The starting design is a helical minibinder of 78 residues against the tyrosine-protein phosphatase yvh1 (isoform X1) of Copidosoma floridanum. The target sequence may cover only one domain.

Target: MHGYVYIHITQIKCKRCRSLLFTEEASPPLDSHGQLIKAGERSTKCNSDVPEECLFLAEENMPDWVQEVVDRENWIKGKLYCPLCHARIGSFDFVSTKKCNCGEYVPPPIRITYSKVDSPHR

Starting design: DDEEELKEEYLEAMKLARTREQYRIARELWQLYLQAKNFNKAQIEKILKQLRKQAGDDEGFFYAFNELEEALKRIINQ

A model of the two together, with the target as the first chain:
Amino acid sequence: MHGYVYIHITQIKCKRCRSLLFTEEASPPLDSHGQLIKAGERSTKCNSDVPEECLFLAEENMPDWVQEVVDRENWIKGKLYCPLCHARIGSFDFVSTKKCNCGEYVPPPIRITYSKVDSPHR
Amino acid sequence: DDEEELKEEYLEAMKLARTREQYRIARELWQLYLQAKNFNKAQIEKILKQLRKQAGDDEGFFYAFNELEEALKRIINQ
Repeated sequence: MHGYVYIHITQIKCKRCRSLLFTEEASPPLDSHGQLIKAGERSTKCNSDVPEECLFLAEENMPDWVQEVVDRENWIKGKLYCPLCHARIGSFDFVSTKKCNCGEYVPPPIRITYSKVDSPHR
Repeated sequence: DDEEELKEEYLEAMKLARTREQYRIARELWQLYLQAKNFNKAQIEKILKQLRKQAGDDEGFFYAFNELEEALKRIINQ
């Protein structure tokens, strides 16, 4: 038996058209406190047992297609659509004052809605 | 009020930012205000010092950074 290391590249795809939106390696999914969500795990809303409705991405790791929209909207706020089929994927907001449920953190600026993508974090 | 004034300085910094790093720095100053209760004074000063190093010397953004930082210091040290 060879001691190979199998590298799993976990892909997040548009639920409607199945196009690749990003990989977890290039754009690590975060919870509302900005902490990494382990592969295959589901985050909950801060201070609760309620499943989180979205995953978050940090600005330094955003996919190129997200970067293009963010630049076009002058890094303020906007909606995100699948670059191939234009289905609504999420949103971004760099000026939000909304804190997480615990009142201690402001979530990362980019939101990807779980119901709009195929993700192992569902 | 103080939050609205600070938000105006933040938006001006975002308007003058030209690099991903500059946008991140401005956002982190804004975040520091929103989360200031989680830090003591020494921690805030350390964060500000690091952000100032990262801001570099782009004259337009540096000016906006200084205005935002001064407003933030005034508000959170009161």

All structures and outcomes here are computed, and none is confirmed by experiment.

Two binder helices lie across a site made mostly of loops. From helix 1, Tyr10 hydrogen bonds to the backbone of target Phe94 and joins Leu11 against target Val95, while Met14 rests on target Trp75. Along helix 2, Arg20, Tyr23 and Arg27 meet the target's Gln67, Trp75 and Phe94/Pro109, respectively. Further on, Trp30, Gln31 and Leu34 cover the target's Thr97 and Val106, and Asn38 hydrogen bonds to the backbone of its Glu104. This design is the first lead.

## Round 1

On this prediction, Tyr23→Leu with Gln35→Ile would make binding weaker. In helix 2, Tyr23 lies against target Trp75, while Gln35 only grazes target residues 104–106. Lost ring packing could matter, but the variant has no reliable placement from which to judge.

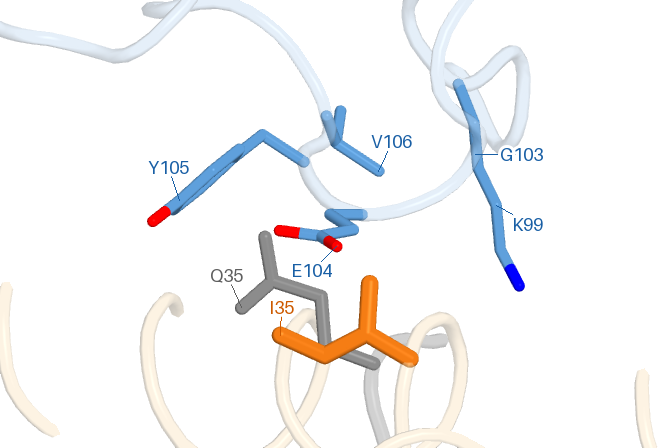
Gln35→Ile near target Glu104, Tyr105 and Val106, with the old side chain gray, the new one orange and target residues blue. The close-ups each come from a single predicted structure, whose polar contacts are dashed; some don't hold up in repeat predictions, and the text doesn't count them.

## Round 2

The predicted effect of Tyr10→Phe and Leu11→Phe is that binding gets weaker. Both helix 1 positions contact target Val95. Phenylalanine lacks the hydroxyl for Tyr10's bond to the target Phe94 backbone and is bulkier than leucine. Either could contribute, though the new pose is uncertain.

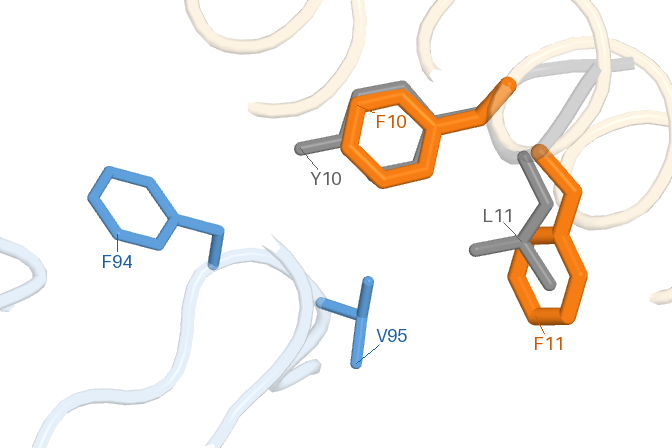
Tyr10→Phe and Leu11→Phe, overlaid on the earlier pose, beside target Phe94 and Val95.

## Round 3

Relative to the current lead, Tyr10→Gly with Arg20→Thr weakens the predicted interaction. Glycine gives up the contacts with target Phe94 and Val95 and tends to destabilize helices. Threonine may be too short to reach target Gln67. No dependable pose emerges.

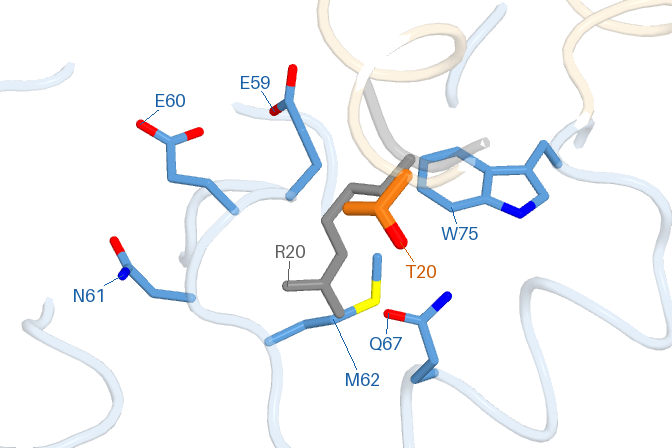
Arg20→Thr, overlaid on the earlier pose, near target Gln67 and Trp75.

## Round 4

Our model suggests that Glu3→Asp with Lys37→Leu hinders recognition of the target. The original side chains merely brush the site, Glu3 at target Thr97 and Lys37 at target Gly103 and Glu104. Such light contacts do not explain why the variant cannot be placed confidently.

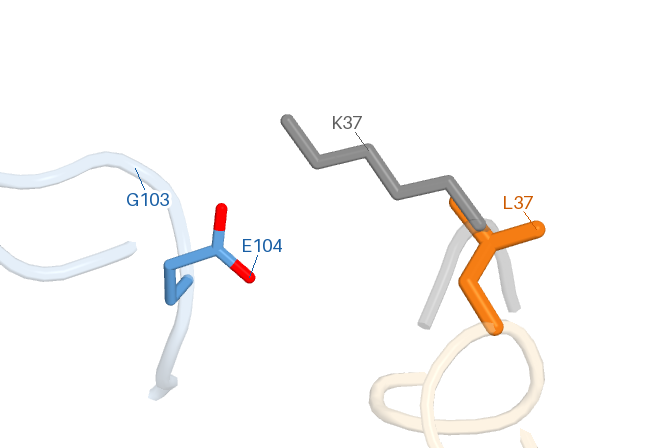
Lys37→Leu near target Gly103 and Glu104.

## Round 5

With Gln31→Arg and Asn38→His, the binder is predicted to bind more avidly. Position 31 trades packing on target Val106 for salt bridges to target Glu59 and Glu60, an acidic pair suited to a long, positive side chain. His38 loses asparagine's bond to the target Glu104 backbone, while binder Trp30 gains one to the Phe94 backbone. The salt bridges are a plausible cause, but neither substitution is tested alone. Both carry forward.

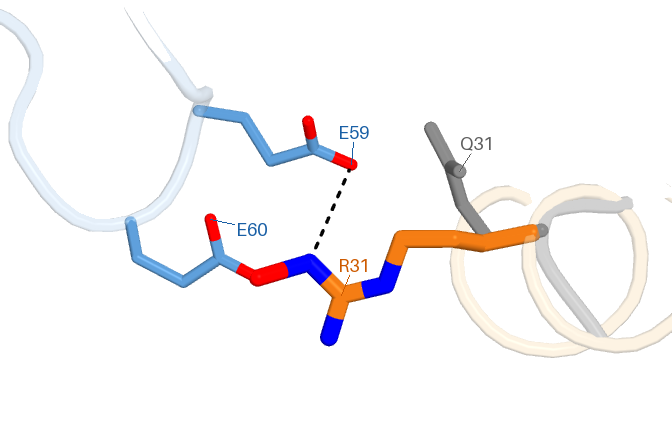
Gln31→Arg beside target Glu59 and Glu60, with the old binder overlaid on the new pose.

## Round 6

With Met14→Tyr and Arg27→Trp in place, the modelled binder falls far below the current lead. Met14 packs against target Trp75. Arg27 now touches Trp75 too, pairs with target Glu59 and bonds to the target Phe94 backbone. Two large rings may crowd this area, although the variant's position is unresolved.

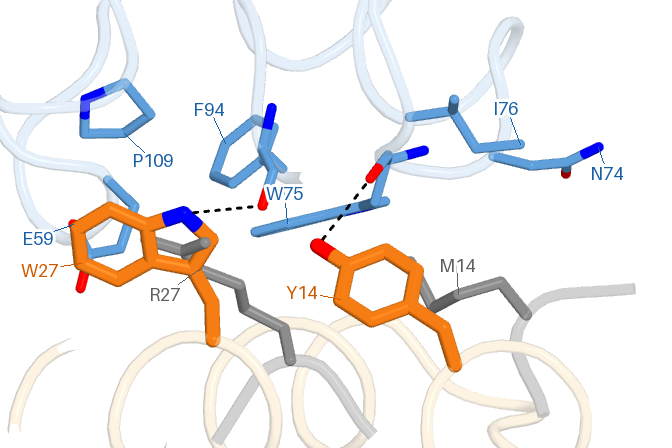
Met14→Tyr and Arg27→Trp near target Glu59, Trp75 and Phe94.

## Round 7

On this prediction, Leu11→Phe with Lys37→Ser would weaken binding. Phe11 keeps target Val95 and also reaches Ile76, but binder Lys7 loses its hold on Val95. Ser37 gives up a faint contact with target Glu104. The larger ring may gain one contact at a neighbor's expense.

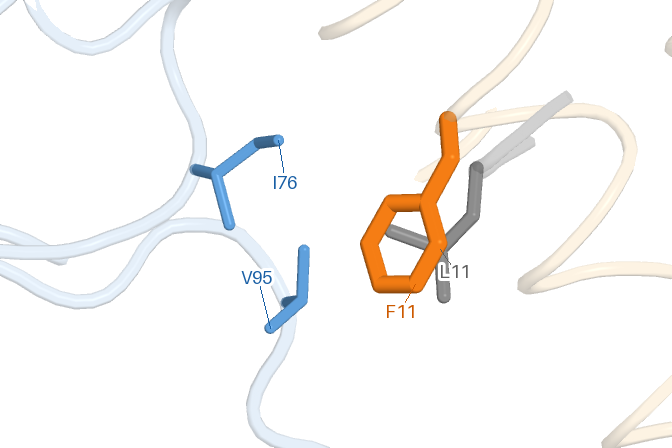
Leu11→Phe beside target Ile76 and Val95.

## Round 8

The predicted effect of Tyr10→His and Met14→Gln is much weaker binding. Both put more polar side chains against a hydrophobic surface, the target's Val95 and Trp75. Histidine may also fall short of the target Phe94 backbone. No trustworthy pose is available to check this.

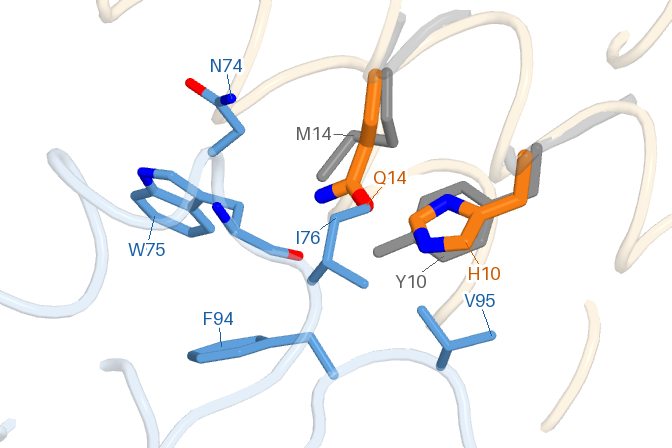
Tyr10→His and Met14→Gln, overlaid on the earlier pose, near target Trp75, Phe94 and Val95.

## Round 9

Relative to the current lead, Glu3→Arg with Arg31→Ser leaves the predicted interaction about the same. Arg3 loses the hydrogen bond and packing that Glu3 now has with target Thr97. Ser31 drops the salt bridges to target Glu59 and Glu60. The contacts do not explain this tolerance, which casts doubt on crediting those bridges for round 5. The lead stays.

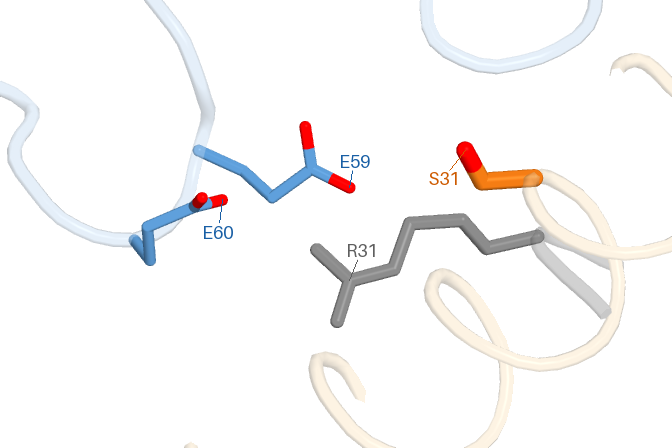
Arg31→Ser near target Glu59 and Glu60.

## Round 10

Our model suggests that Arg20→Met with Arg31→Tyr severely hinders recognition. Both remove positive charges facing target acids, Asp71 for Arg20 and Glu59 and Glu60 for Arg31. The pose is uncertain. Since serine was tolerated at 31, the likelier problems are losing Arg20 or accommodating tyrosine's ring.

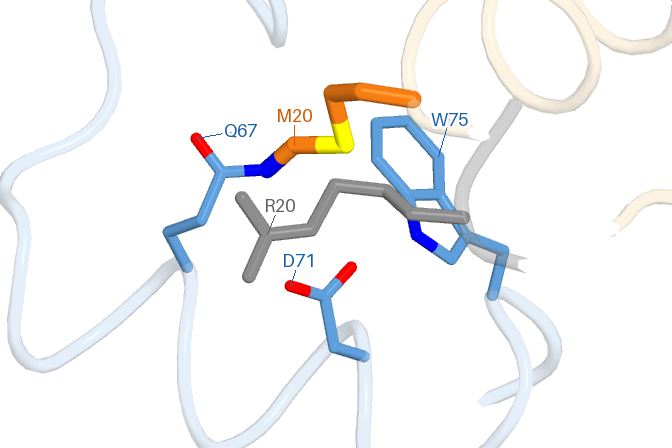
Arg20→Met near target Gln67, Asp71 and Trp75.

## Round 11

With Arg24→Asn and Trp30→Arg, the binder is expected to bind far less avidly. Arg24 only skims target Trp75, whereas Trp30 packs on target Thr97 and bonds to the Phe94 backbone. Replacing that rigid ring with a flexible, charged chain is the more suspect change, but the variant has no settled pose.

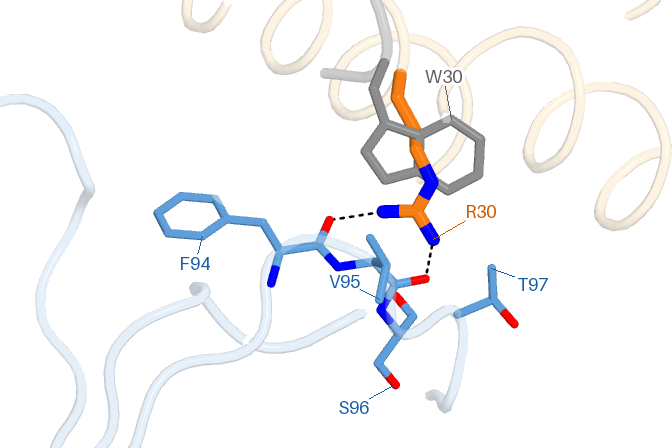
Trp30→Arg beside target Phe94, Val95, Ser96 and Thr97.

## Round 12

With Met14→Tyr and Arg27→Ser in place, the binder greatly underperforms the current lead in the model, and its placement is unreliable. Serine is probably too small to span target Glu59, Trp75 and Phe94. However, this round and round 6 share Tyr14, so a poor fit against Trp75 could account for both.

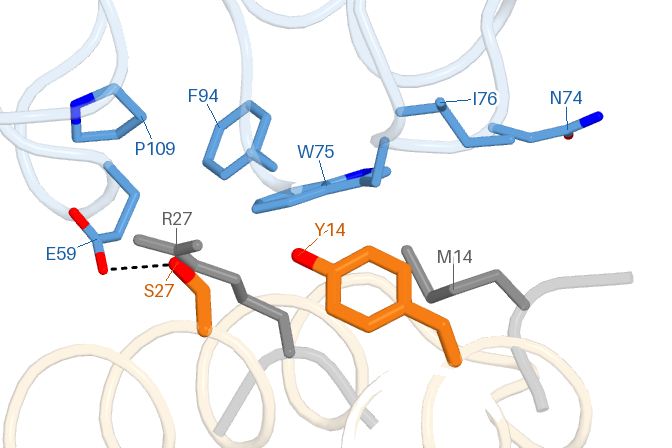
Met14→Tyr and Arg27→Ser near target Glu59, Trp75 and Phe94.

## Round 13

On this prediction, Arg20→His with Leu34→His would make binding weaker. Histidine is shorter than arginine and mostly neutral, so it is a poor partner for target Asp71. Leu34 has only a marginal contact with target Thr97 in this lead. The new contacts cannot be read with confidence.

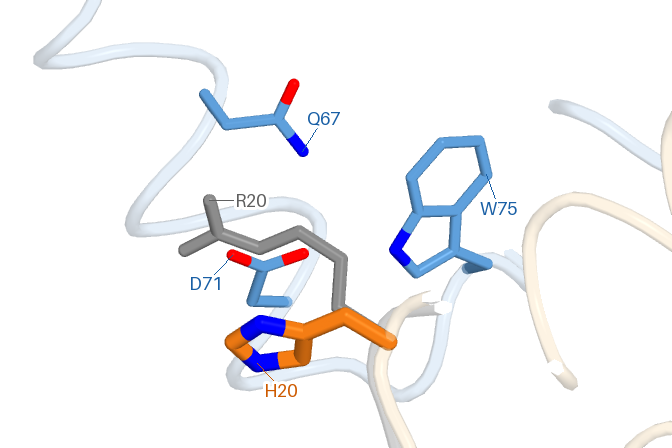
Arg20→His, overlaid on the earlier pose, near target Gln67, Asp71 and Trp75.

## Round 14

The predicted effect of Tyr23→Lys and Gln54→Glu is much stronger binding. Lys23 keeps the packing on target Asn74 and Trp75 but loses tyrosine's hydrogen bond to Asn74. Binder Arg20 and Arg24 now pack on Trp75 too, and Trp30 shifts its backbone partner from target Phe94 to Val95.

The slimmer lysine may let its neighbors settle around Trp75, whose ring suits long, positive side chains. Position 54, in helix 3, has no steady target contact before or after, though an indirect effect is possible. Both substitutions carry forward.

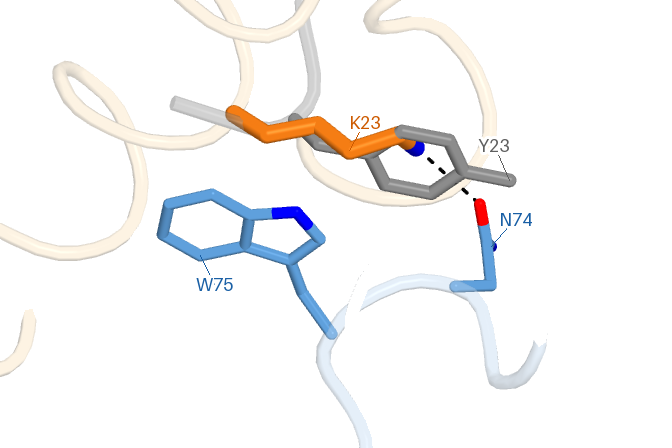
Tyr23→Lys beside target Asn74 and Trp75.

## Round 15

Relative to the current lead, Lys23→Arg with Leu34→Tyr greatly weakens the predicted interaction. Arginine keeps the charge but brings a broader tip to target Asn74 and Trp75. Tyrosine adds bulk where Leu34 fits against target Thr97 and Val106. Crowding at either site is plausible, but the pose is too uncertain to tell.

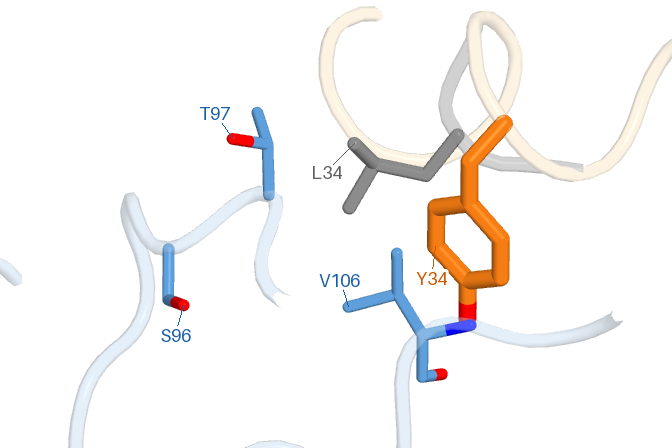
Leu34→Tyr, overlaid on the earlier pose, near target Ser96, Thr97 and Val106.

## Round 16

Our model suggests that Glu3→Asp with Glu28→His strongly hinders recognition. The shorter Asp3 still touches target Thr97 but loses its hydrogen bond. His28 removes a negative charge near target Glu59 and Glu60 without forming a steady contact.

Elsewhere, binder Trp30 gains a bond to the target Phe94 backbone as Tyr10 loses its own, and Arg20 stops packing on target Gln67 and Trp75. This wider shift may outweigh any relief from repulsion.

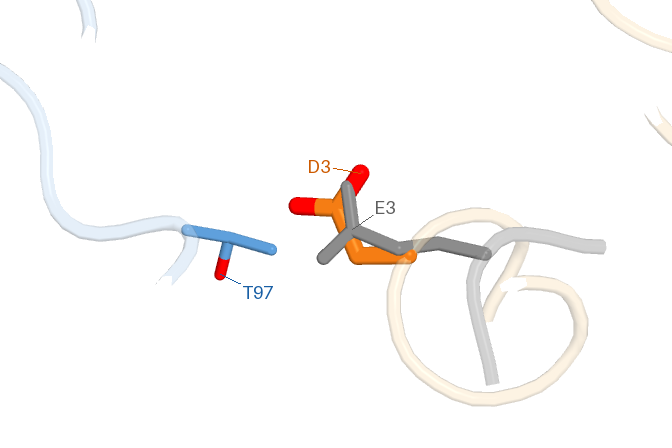
Glu3→Asp beside target Thr97.

## Round 17

With Arg27→Phe and Glu28→Arg, the binder is predicted to bind more avidly. Phe27 keeps the packing on target Glu59, Phe94 and Pro109, but gives up the Trp75 contact, the Glu59 salt bridge and the Phe94 backbone bond. Arg28 turns a repulsion into salt bridges with target Glu59 and Glu60.

Binder Arg24 gains packing on Glu59, while Arg31 leaves Glu60 and bonds to the backbone of target Val106 and Pro107. The pair seems to divide the work, with a ring on the hydrophobic patch and a charge at the acids. Both carry forward.

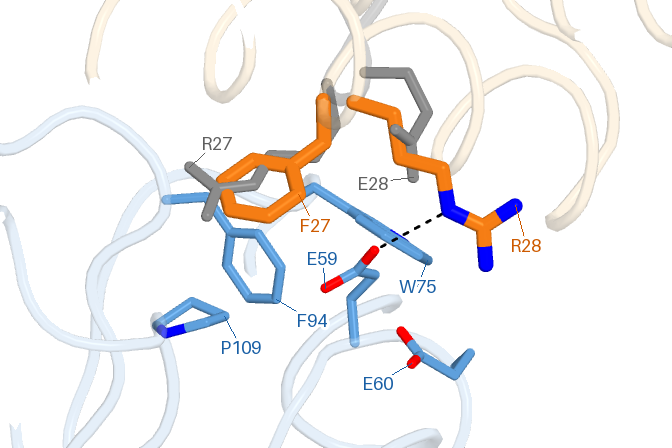
Arg27→Phe and Glu28→Arg near target Glu59, Glu60, Phe94 and Pro109.

## Round 18

With Leu11→Phe and Arg24→Met in place, the modelled binder underperforms the current lead. Phe11 again adds target Ile76 to Val95. Met24 keeps the contacts with target Glu59, Glu60 and Trp75, but offers the acids no positive charge. That may matter, although Phe11 also features in the setbacks of rounds 2 and 7.

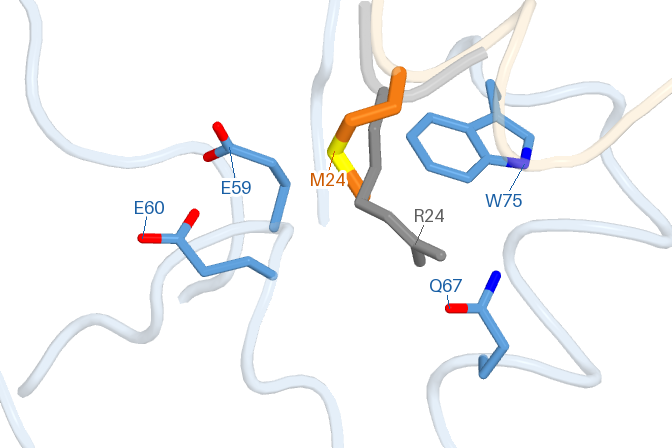
Arg24→Met near target Glu59, Glu60 and Trp75.

## Round 19

On this prediction, Arg20→Phe with Lys23→Ile would weaken binding. Phe20 touches target Asp71 but loses the salt bridge, along with packing on target Gln67 and Trp75. Ile23 still meets Trp75, while binder Arg28 loses its bridge to target Glu60. Hydrophobic contact alone appears insufficient here.

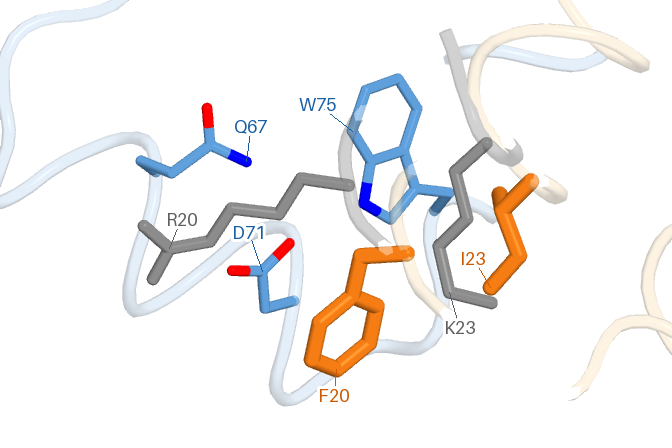
Arg20→Phe and Lys23→Ile near target Gln67, Asp71 and Trp75.

## What the target wants

The best design comes from round 17 and carries Tyr23→Lys, Arg27→Phe, Glu28→Arg, Gln31→Arg, Asn38→His and Gln54→Glu. It is predicted to bind far better than the start, with a confidently modelled interface.

Final design: DDEEELKEEYLEAMKLARTREQKRIAFRLWRLYLQAKHFNKAQIEKILKQLRKEAGDDEGFFYAFNELEEALKRIINQ

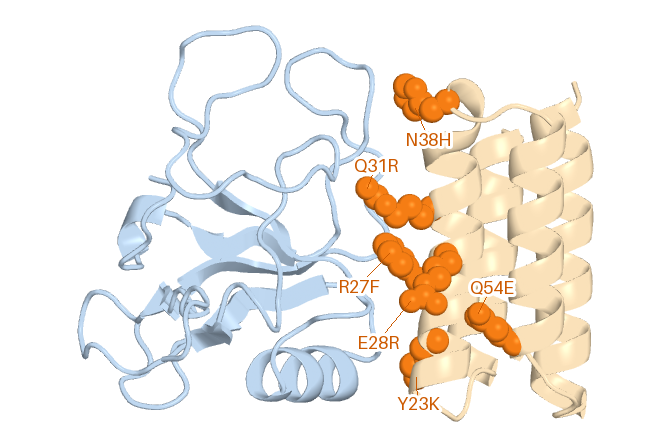
The whole final complex, with the target pale blue, the binder pale orange and side chains that differ from the start as orange spheres.

The predictions favor long, positive side chains around the target's Trp75 and nearby acids. Binder Arg20 pairs with Asp71, Arg28 pairs with Glu59 and Glu60, and Arg20, Lys23 and Arg24 all pack on Trp75.

They also favor closely fitting hydrophobic side chains: binder Tyr10 and Leu11 on target Val95, Met14 on Trp75, Phe27 on Phe94 and Pro109, Trp30 on Val95 and Thr97, and Leu34 on Thr97 and Val106. Hydrogen bond donors suit the target's exposed loop backbone, with binder Tyr10 reaching Phe94, Arg31 reaching Val106 and Pro107, and His38 reaching Glu104. Binder Lys37 also forms a salt bridge with Glu104.

The predictions argue against replacing binder Tyr10, Met14, Arg20 or Trp30, adding rings at 11 or 34, shortening Glu3 to aspartate, or leaving an acid at 28. Every substitution was made as part of a pair, so these preferences remain inferences about individual positions.